Biochemist: This site mixes exposed aliphatic and aromatic side chains with both acidic and basic ones. How does an antibody cover the greasy parts while satisfying the charges? The target is a RelE/ParE family toxin from a Bacillota type II toxin-antitoxin system.

Target: MQKYRIVITDLAEADLRDIANYIANELLEPTTARKMITRIAEATFQLEQMPFRNGLVRDERLAANGIRHILVDSYIVFYVISEKEETVTIIRILYGKRQWSSLL

Starting Fv: VH: QVELVQSGAEVKKPGESLKISCKGSGYTFTKHNIGWVRQAPGKGLEWMGIINPKNSLARYSPSFQGQVTISADKSISTAYLQWSSLKASDTAMYYCARRETSHPRHHFDYWGQGTLVTVSS VL: DIALTQPASVSGSPGQSITISCTGTSSNIGGNDFVSWYQQHPGKAPKLMIYEVDDRPSGVSNRFSGSKSGNTASLTISGLQAEDEADYYCSSVDNIRGGSVFGGGTKLTVL

This is the structural model for those sequences.
């Protein structure tokens, strides 16, 4: 039962802030924004255990680079695994209906 | 059936106050935002602002900040657009429109029939 | 305030395809996927035709399609029909100013 360290990139942290700000300030739903951030954080924390359980993305180029994903409501958390470093790196957190392949 | 019904046409003089309404039916009023859009005669659509009826939070376009008040009374499923002192340049058609909010979406799926406001000296 | 740029008018014959452009900036069309298109017949309220760049609401003909590239969104109407004659408005969200922004509108004439 190997436990991986979770690392979040500066870009993924900014993604999370942008999501929270959009829900709170564009949708005028500040309580929902806080709940969404909590749900994303919980899903990300679960990657400490069995991070290979989630599939590679369907895009051939990104899959070849080992990019995996999890879905949290309408959002996709993109990550990669380093077995040598025992590390999961969260690279982006994006709205699922965006053209996200160009942002990775 | 989702419906937004607006109050009737208004003829006003400069300096008068006015409050127009938009009543929603056929859905849970507090689960959707209501936007207001102006269309001056022969001109395009202009976003004025939006309100969440559940919490009464509103956001305004910079062009309309301080010029109008957007409010809602959720107990009667009604949103309002209001002027304290009308100008001739306020002559326009005013639409309310419902914004889909179930996820991070930003479009107006249902529109009221419009309220024509005429301000003449 | 800000506005998206559309041609003032376009025209086409029945059965043809036409495309209406909508140009913004990297803070709106180029910076998110919240592009929508509205049809407005004279004396009527706008009607949603396309949302999130290329999605159609239920009941909207598949002759209407949307796309974007860079800072420019496009509405394409195939198999042009007389009832398509209307004004068309694009809309986006501006990430800097906040809130919705509309294009200036395009009058479509069916010849």
């Amino acid at each position: 039962m190997q436990k991986y360290r979770i690392v979040i990139t500066d870009l993924a942290e900014a993604d999370l802030r942008d999501i929270a700000n959009y829900i709170a300030n564009e949708l005028l739903e500040p309580t929902t924004a806080r709940k969404m951030i909590t749900r994303i954080a919980e899903a990300t924390f679960q990657l400490e255990q069995m991070p290979f359980r989630n599939g590679l993305v369907r895009d051939e180029r990104l899959a070849a680079n080992g990019i995996r994903h999890i879905l949290v409501d309408s959002y996709i958390v993109f990550y990669v695994i380093s077995e040598k470093e025992e590390t999961v790196t969260i690279i982006r957190i994006l709205y699922g209906k965006r053209q996200w392949s160009s942002l990775l | 059936q989702v419906e937004l019904v607006q109050s009737g046409a208004e003829v006003k003089k400069p300096g008068e106050s006015l409050k127009i309404s938009c009543k929603g039916s056929g859905y849970t009023f507090t689960k959707h935002n209501i936007g207001w859009v102006r269309q001056a005669p022969g001109k395009g659509l202009e976003w004025m602002g939006i309100i969440n009826p559940k919490n009464s939070l509103a956001r305004y376009s910079p062009s309309f900040q301080g010029q109008v008040t957007i409010s809602a009374d959720k107990s009667i499923s009604t949103a309002y657009l209001q002027w304290s002192s009308l100008k001739a340049s306020d002559t326009a058609m005013y639409y309310c429109a419902r914004r889909e909010t179930s996820h991070p979406r930003h479009h107006f799926d249902y529109w009221g029939q419009g309220t024509l406001v005429t301000v003449s000296s | 305030d800000i506005a998206l740029t559309q041609p003032a008018s376009v025209s086409g014959s029945p059965g043809q395809s036409i495309t209406i452009s909508c140009t913004g900036t990297s803070s709106n069309i180029g910076g998110n996927d919240f592009v929508s298109w509205y049809q407005q017949h004279p004396g009527k309220a706008p009607k949603l035709m396309i949302y999130e760049v290329d999605d159609r609401p239920s009941g909207v003909s598949n002759r209407f399609s949307g796309s974007k590239s860079g800072n420019t969104a496009s509405l394409t109407i195939s198999g042009l029909q007389a009832e398509d004659e209307a004004d068309y408005y694009c809309s986006s969200v501006d990430n800097i100013r906040g809130g919705s922004v509309f294009g200036g509108g395009t009058k479509l004439t069916v010849l």

Structural biologist: Every structure and change in binding here is computed, reflecting a model's assessment of each interface, and none is measured. Numbering is sequential along each chain. Antibody residues carry VH or VL, and the rest are the toxin's.

Biochemist: With the start as our working design, what do VH R99->K, VL F34->L and VL E52->Y do together?

Structural biologist: Predicted affinity holds about level. VH K99 loses arginine's hydrogen bond to the E26 backbone, while VL L34 still rests against Y22. VL Y52 trades a hydrogen bond to Y95 for packing against Y95 and K97, and VH H103 gains contacts with Y22 and Y75. Gains may offset losses, and the mutations are not kept.

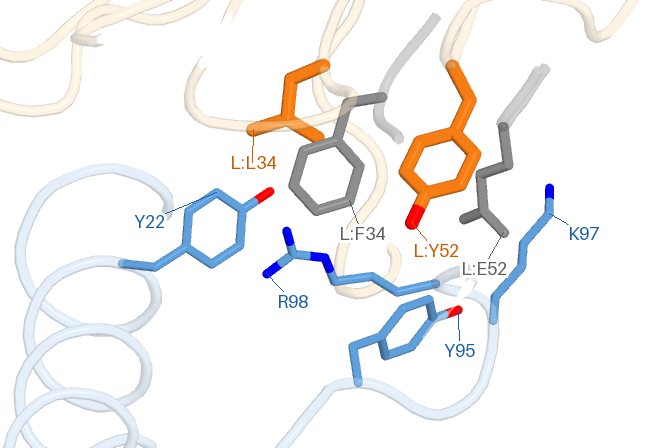
VL E52->Y and VL F34->L, with old side chains gray, new ones orange, and toxin Y22, Y95, K97 and R98 blue. Dashes in these pictures mark polar contacts in a single prediction; the text counts only contacts that most of the models share.

Biochemist: What about reversing a charge with VH R59->D?

Structural biologist: That ranks worse. Arginine forms a salt bridge with E26 and a hydrogen bond to the N25 backbone. Aspartate loses both and puts a negative charge beside E26, probably turning attraction into repulsion.

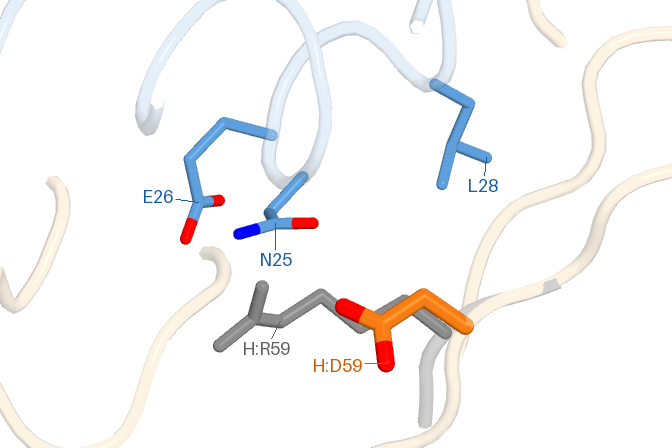
VH R59->D with toxin N25, E26 and L28.

Biochemist: And VL G31->Y, in CDR-L1?

Structural biologist: The ranking hardly moves. Glycine only grazes R98, whereas tyrosine hydrogen-bonds to D18. That bond may merely replace one with water.

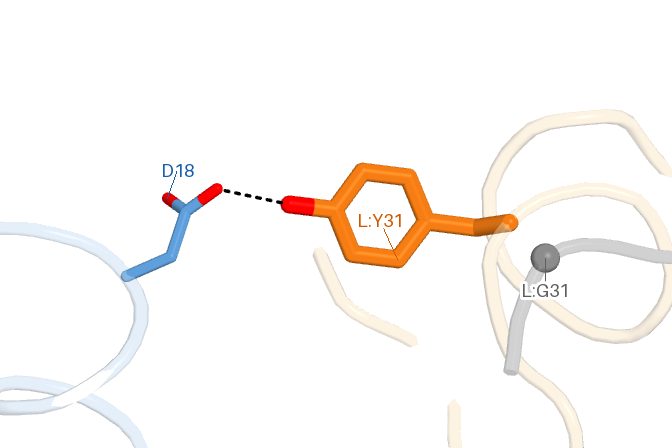
VL G31->Y with toxin D18.

Biochemist: How about VH I51->F, VH R99->Y and VL G98->L?

Structural biologist: This mutant ranks about the same. VH position 51 stays at the fringe of L28, and VH Y99 gives up the E26 backbone bond. VL L98 now leans on E26, and contacts appear elsewhere with L28, Y22 and Y95, without evident net benefit.

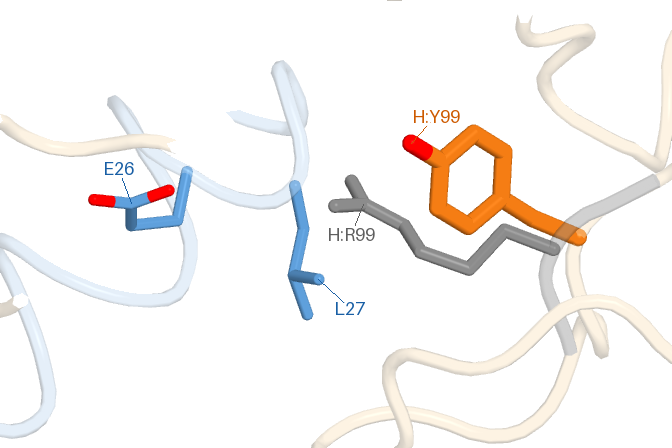
VH R99->Y with toxin E26 and L27.

Biochemist: Suppose we introduce aromatics with VH N33->W, VH L57->Y and VH R59->W?

Structural biologist: Predicted affinity falls sharply. In the working design, VH N33 bonds to the L27 backbone, VH L57 covers L28 and P30, and VH R59 pairs with E26. The mutant cannot be placed reliably, so its contacts are unknown. Crowding is plausible, but no single mutation can be blamed.

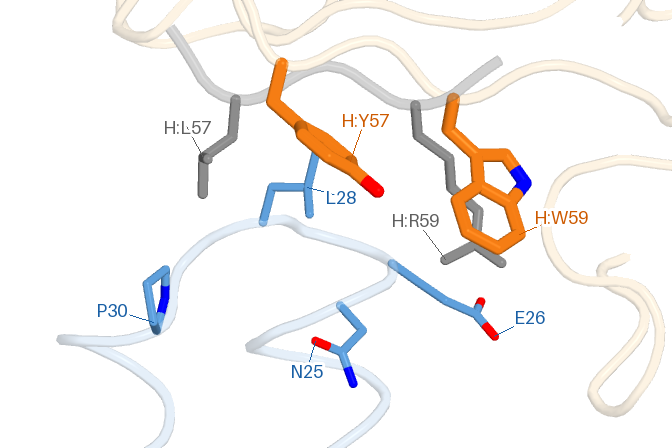
VH L57->Y and VH R59->W with toxin N25, E26, L28 and P30.

Biochemist: What does VL F34->W do?

Structural biologist: It leaves predicted affinity essentially unchanged. Tryptophan lies against Y22, as phenylalanine and leucine do, suggesting that this contact tolerates several sizes of hydrophobic side chain.

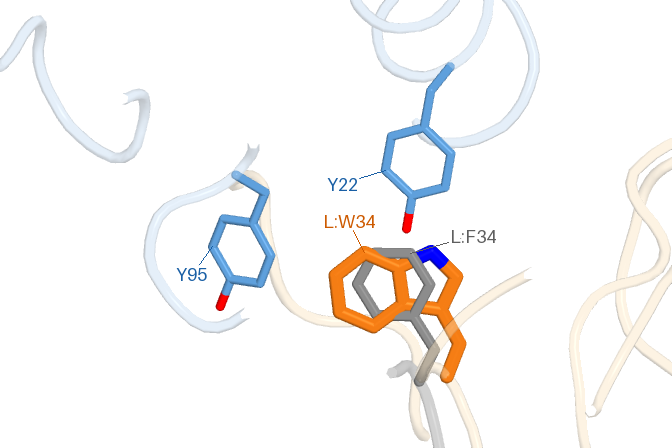
VL F34->W with toxin Y22 and Y95.

Biochemist: And VH N52->D, VH L57->D and VL G99->T?

Structural biologist: Together they rank far worse. VH N52 normally hydrogen-bonds to E29 and the L28 backbone, VH L57 supplies nonpolar contact, and the VL G99 backbone bonds to E26. No trustworthy arrangement emerges for the mutant. Carboxylates near E29 and greasy L28 could be costly, as could replacing glycine.

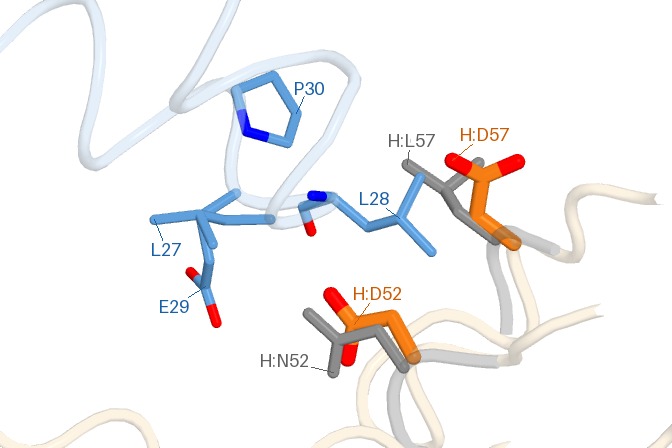
VH N52->D and VH L57->D, laid onto the working design's pose, with toxin L27, L28, E29 and P30.

Biochemist: What happens with VH R99->L alone?

Structural biologist: There is no appreciable change in rank. Leucine loses the E26 backbone bond and only brushes E26 and L27, while VL D33 gains a salt bridge to R98 and VL V93 meets E26. Alongside the lysine and tyrosine mutants, this suggests arginine's bond is dispensable.

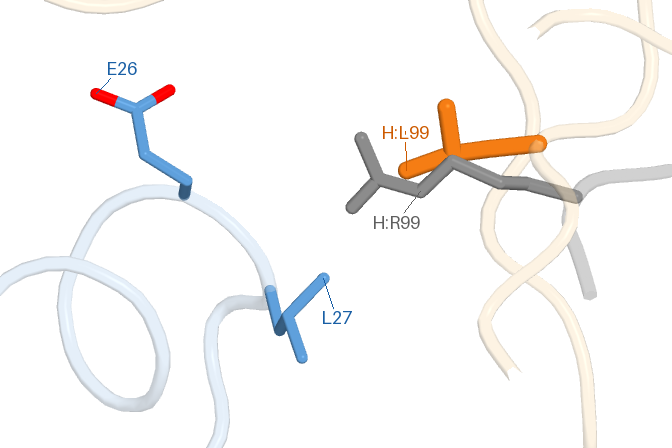
VH R99->L with toxin E26 and L27.

Biochemist: Further along CDR-H3, what about VH R105->Y?

Structural biologist: Predicted affinity stays about where it is. Arginine sits near the similarly charged K97, while tyrosine removes that pairing and bonds to Y22 through its own backbone. The contacts don't explain why this brings no gain.

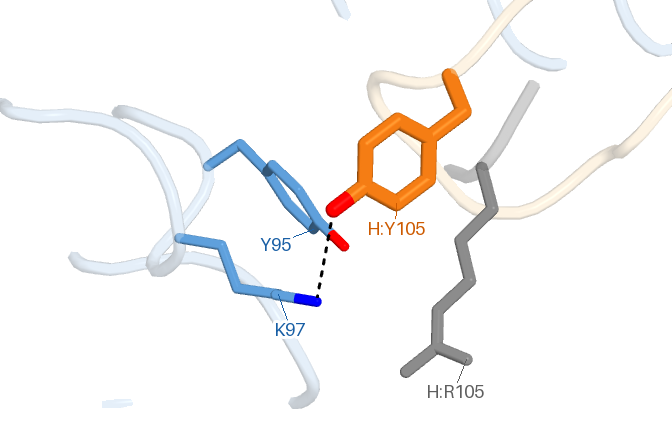
VH R105->Y with toxin Y95 and K97.

Biochemist: How do VH L57->W, VH P104->M and VL D33->H fare?

Structural biologist: They rank much worse, so the start remains our working design. There, VH P104 nestles among Y22, Y75 and Y95, VH L57 meets L28 and P30, and VL D33 contacts R98 and the Q99 backbone. Losing proline might loosen the loop, but the mutant's placement is too uncertain to interpret, and any of the three could contribute.

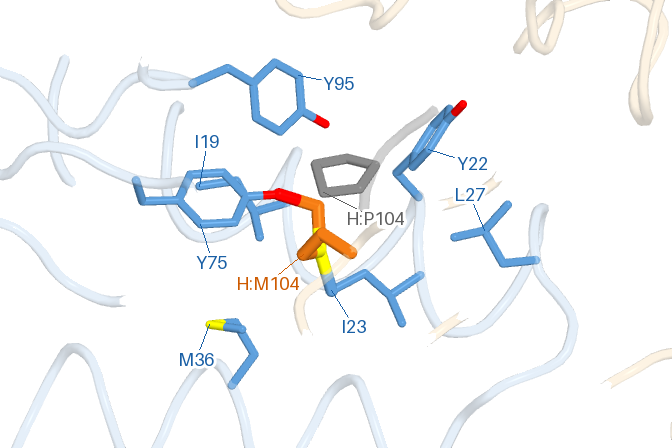
VH P104->M with toxin I19, Y22, I23, L27, M36, Y75 and Y95.

Biochemist: What about VH H103->F, VL D33->L and VL F34->N?

Structural biologist: Predicted affinity rises, and this becomes the working design. VH H103 hydrogen-bonds to S74, whereas phenylalanine reaches the nonpolar helix residues I23 and M36. VL L33 gives up the Q99 backbone bond and lies along Y95, K97 and R98. VL N34 swaps packing against Y22 for a hydrogen bond to it. Burying more hydrophobic surface may help, though the credit belongs to the set.

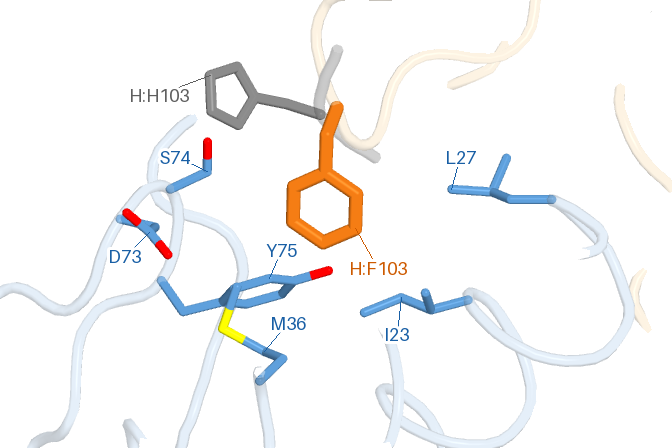
VH H103->F with toxin I23, L27, M36, D73, S74 and Y75.

Biochemist: From there, what does VH F103->L do?

Structural biologist: It ranks better and is carried forward. Leucine keeps the I23 contact, loses M36, and hydrogen-bonds to S74 through its own backbone. The smaller side chain perhaps lets the loop settle while retaining nonpolar contact.

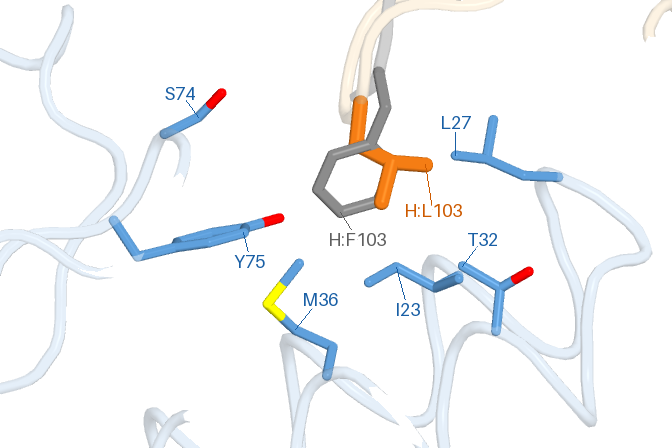
VH F103->L with toxin I23, L27, T32, M36, S74 and Y75.

Biochemist: And VH L57->P, VH P104->H and VL N34->F?

Structural biologist: A large fall in predicted affinity follows, and the complex has no dependable geometry. The mutations put at risk VH L57's packing against L28 and P30, VH P104's against Y22 and Y95, and VL N34's bond to Y22. Since the start accommodates VL F34, I suspect the VH mutations, where adding or removing proline could reshape a loop.

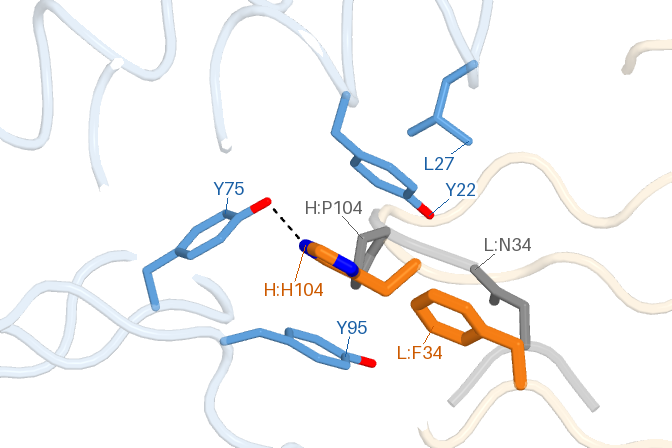
VH P104->H and VL N34->F with toxin Y22, L27, Y75 and Y95.

Biochemist: What comes of VH A58->T, VL L33->E and VL N34->Y?

Structural biologist: Predicted affinity rises, and all three join the working design. VL Y34 replaces the Y22 hydrogen bond with packing against Y22 and Y95. VL E33 leaves Y95 but stays against K97 and R98, where its charge may suit, although it forms no modelled salt bridge. VH position 58 still only skims L28, and VH H106 shifts from L27 to Y22 and E26. The mutations' contributions cannot be separated.

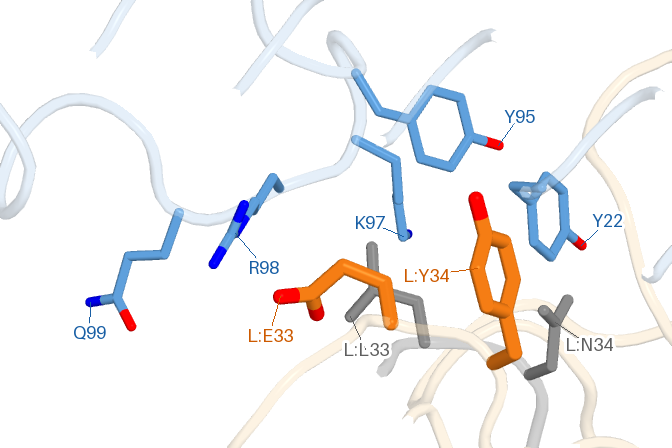
VL L33->E and VL N34->Y with toxin Y22, Y95, K97, R98 and Q99.

Biochemist: What about VH N52->L, in CDR-H2?

Structural biologist: The mutant ranks worse, so asparagine stays. Leucine touches L28 and E29 but cannot reproduce the amide's hydrogen bonds to them, and VH H106 loses hold of E26. Packing alone seems a poor substitute here.

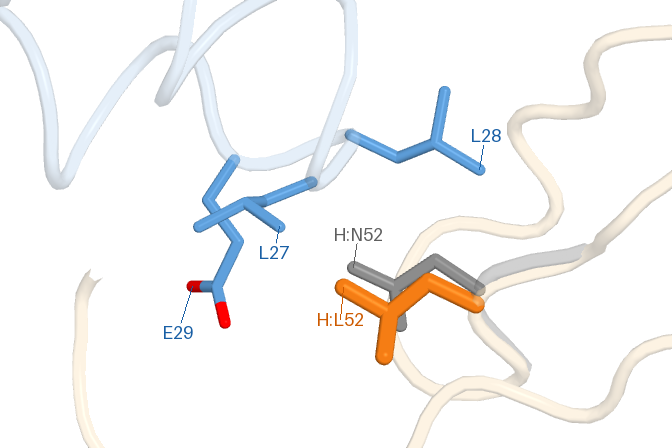
VH N52->L with toxin L27, L28 and E29.

Biochemist: Which design ranks best overall?

Structural biologist: The one carrying VH A58->T, VH H103->L, VL D33->E and VL F34->Y. It ranks far better than the start, with a confidently predicted interface.

Its sequence: VH: QVELVQSGAEVKKPGESLKISCKGSGYTFTKHNIGWVRQAPGKGLEWMGIINPKNSLTRYSPSFQGQVTISADKSISTAYLQWSSLKASDTAMYYCARRETSLPRHHFDYWGQGTLVTVSS VL: DIALTQPASVSGSPGQSITISCTGTSSNIGGNEYVSWYQQHPGKAPKLMIYEVDDRPSGVSNRFSGSKSGNTASLTISGLQAEDEADYYCSSVDNIRGGSVFGGGTKLTVL

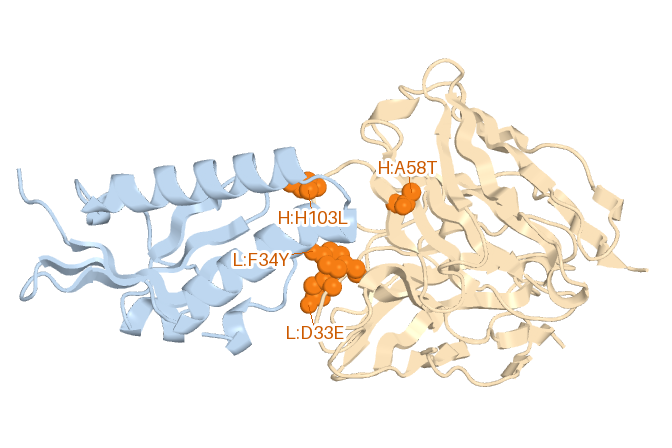
The whole final complex, with the toxin pale blue, the antibody pale orange, and side chains that differ from the start as orange spheres.

Biochemist: So what does this target want from a binder?

Structural biologist: Along N25 to P30, the predictions favor amides at VH N33, VH N52 and VH N55 to bond with the backbone, positive charges at VH K54 and VH R59 facing E29 and E26, and aliphatic VH L57 over L28 and P30. Around I23 and the tyrosines, they favor compact, nonpolar VH L103 and VH P104, with aromatic VL Y34 alongside. Acidic VL E33, VL E52, VL D54 and VL D55 surround K97.

Single mutations support VH N52, VH R59 and VH L103 most directly, while the rest is inferred from contacts or combined mutations. VH position 99 appears permissive. The predictions argue against placing an acid at VH position 59 or removing VH N52's hydrogen bonds. They also counsel caution with VH L57 and VH P104: every mutant replacing either ranks far worse, though neither is ever changed alone.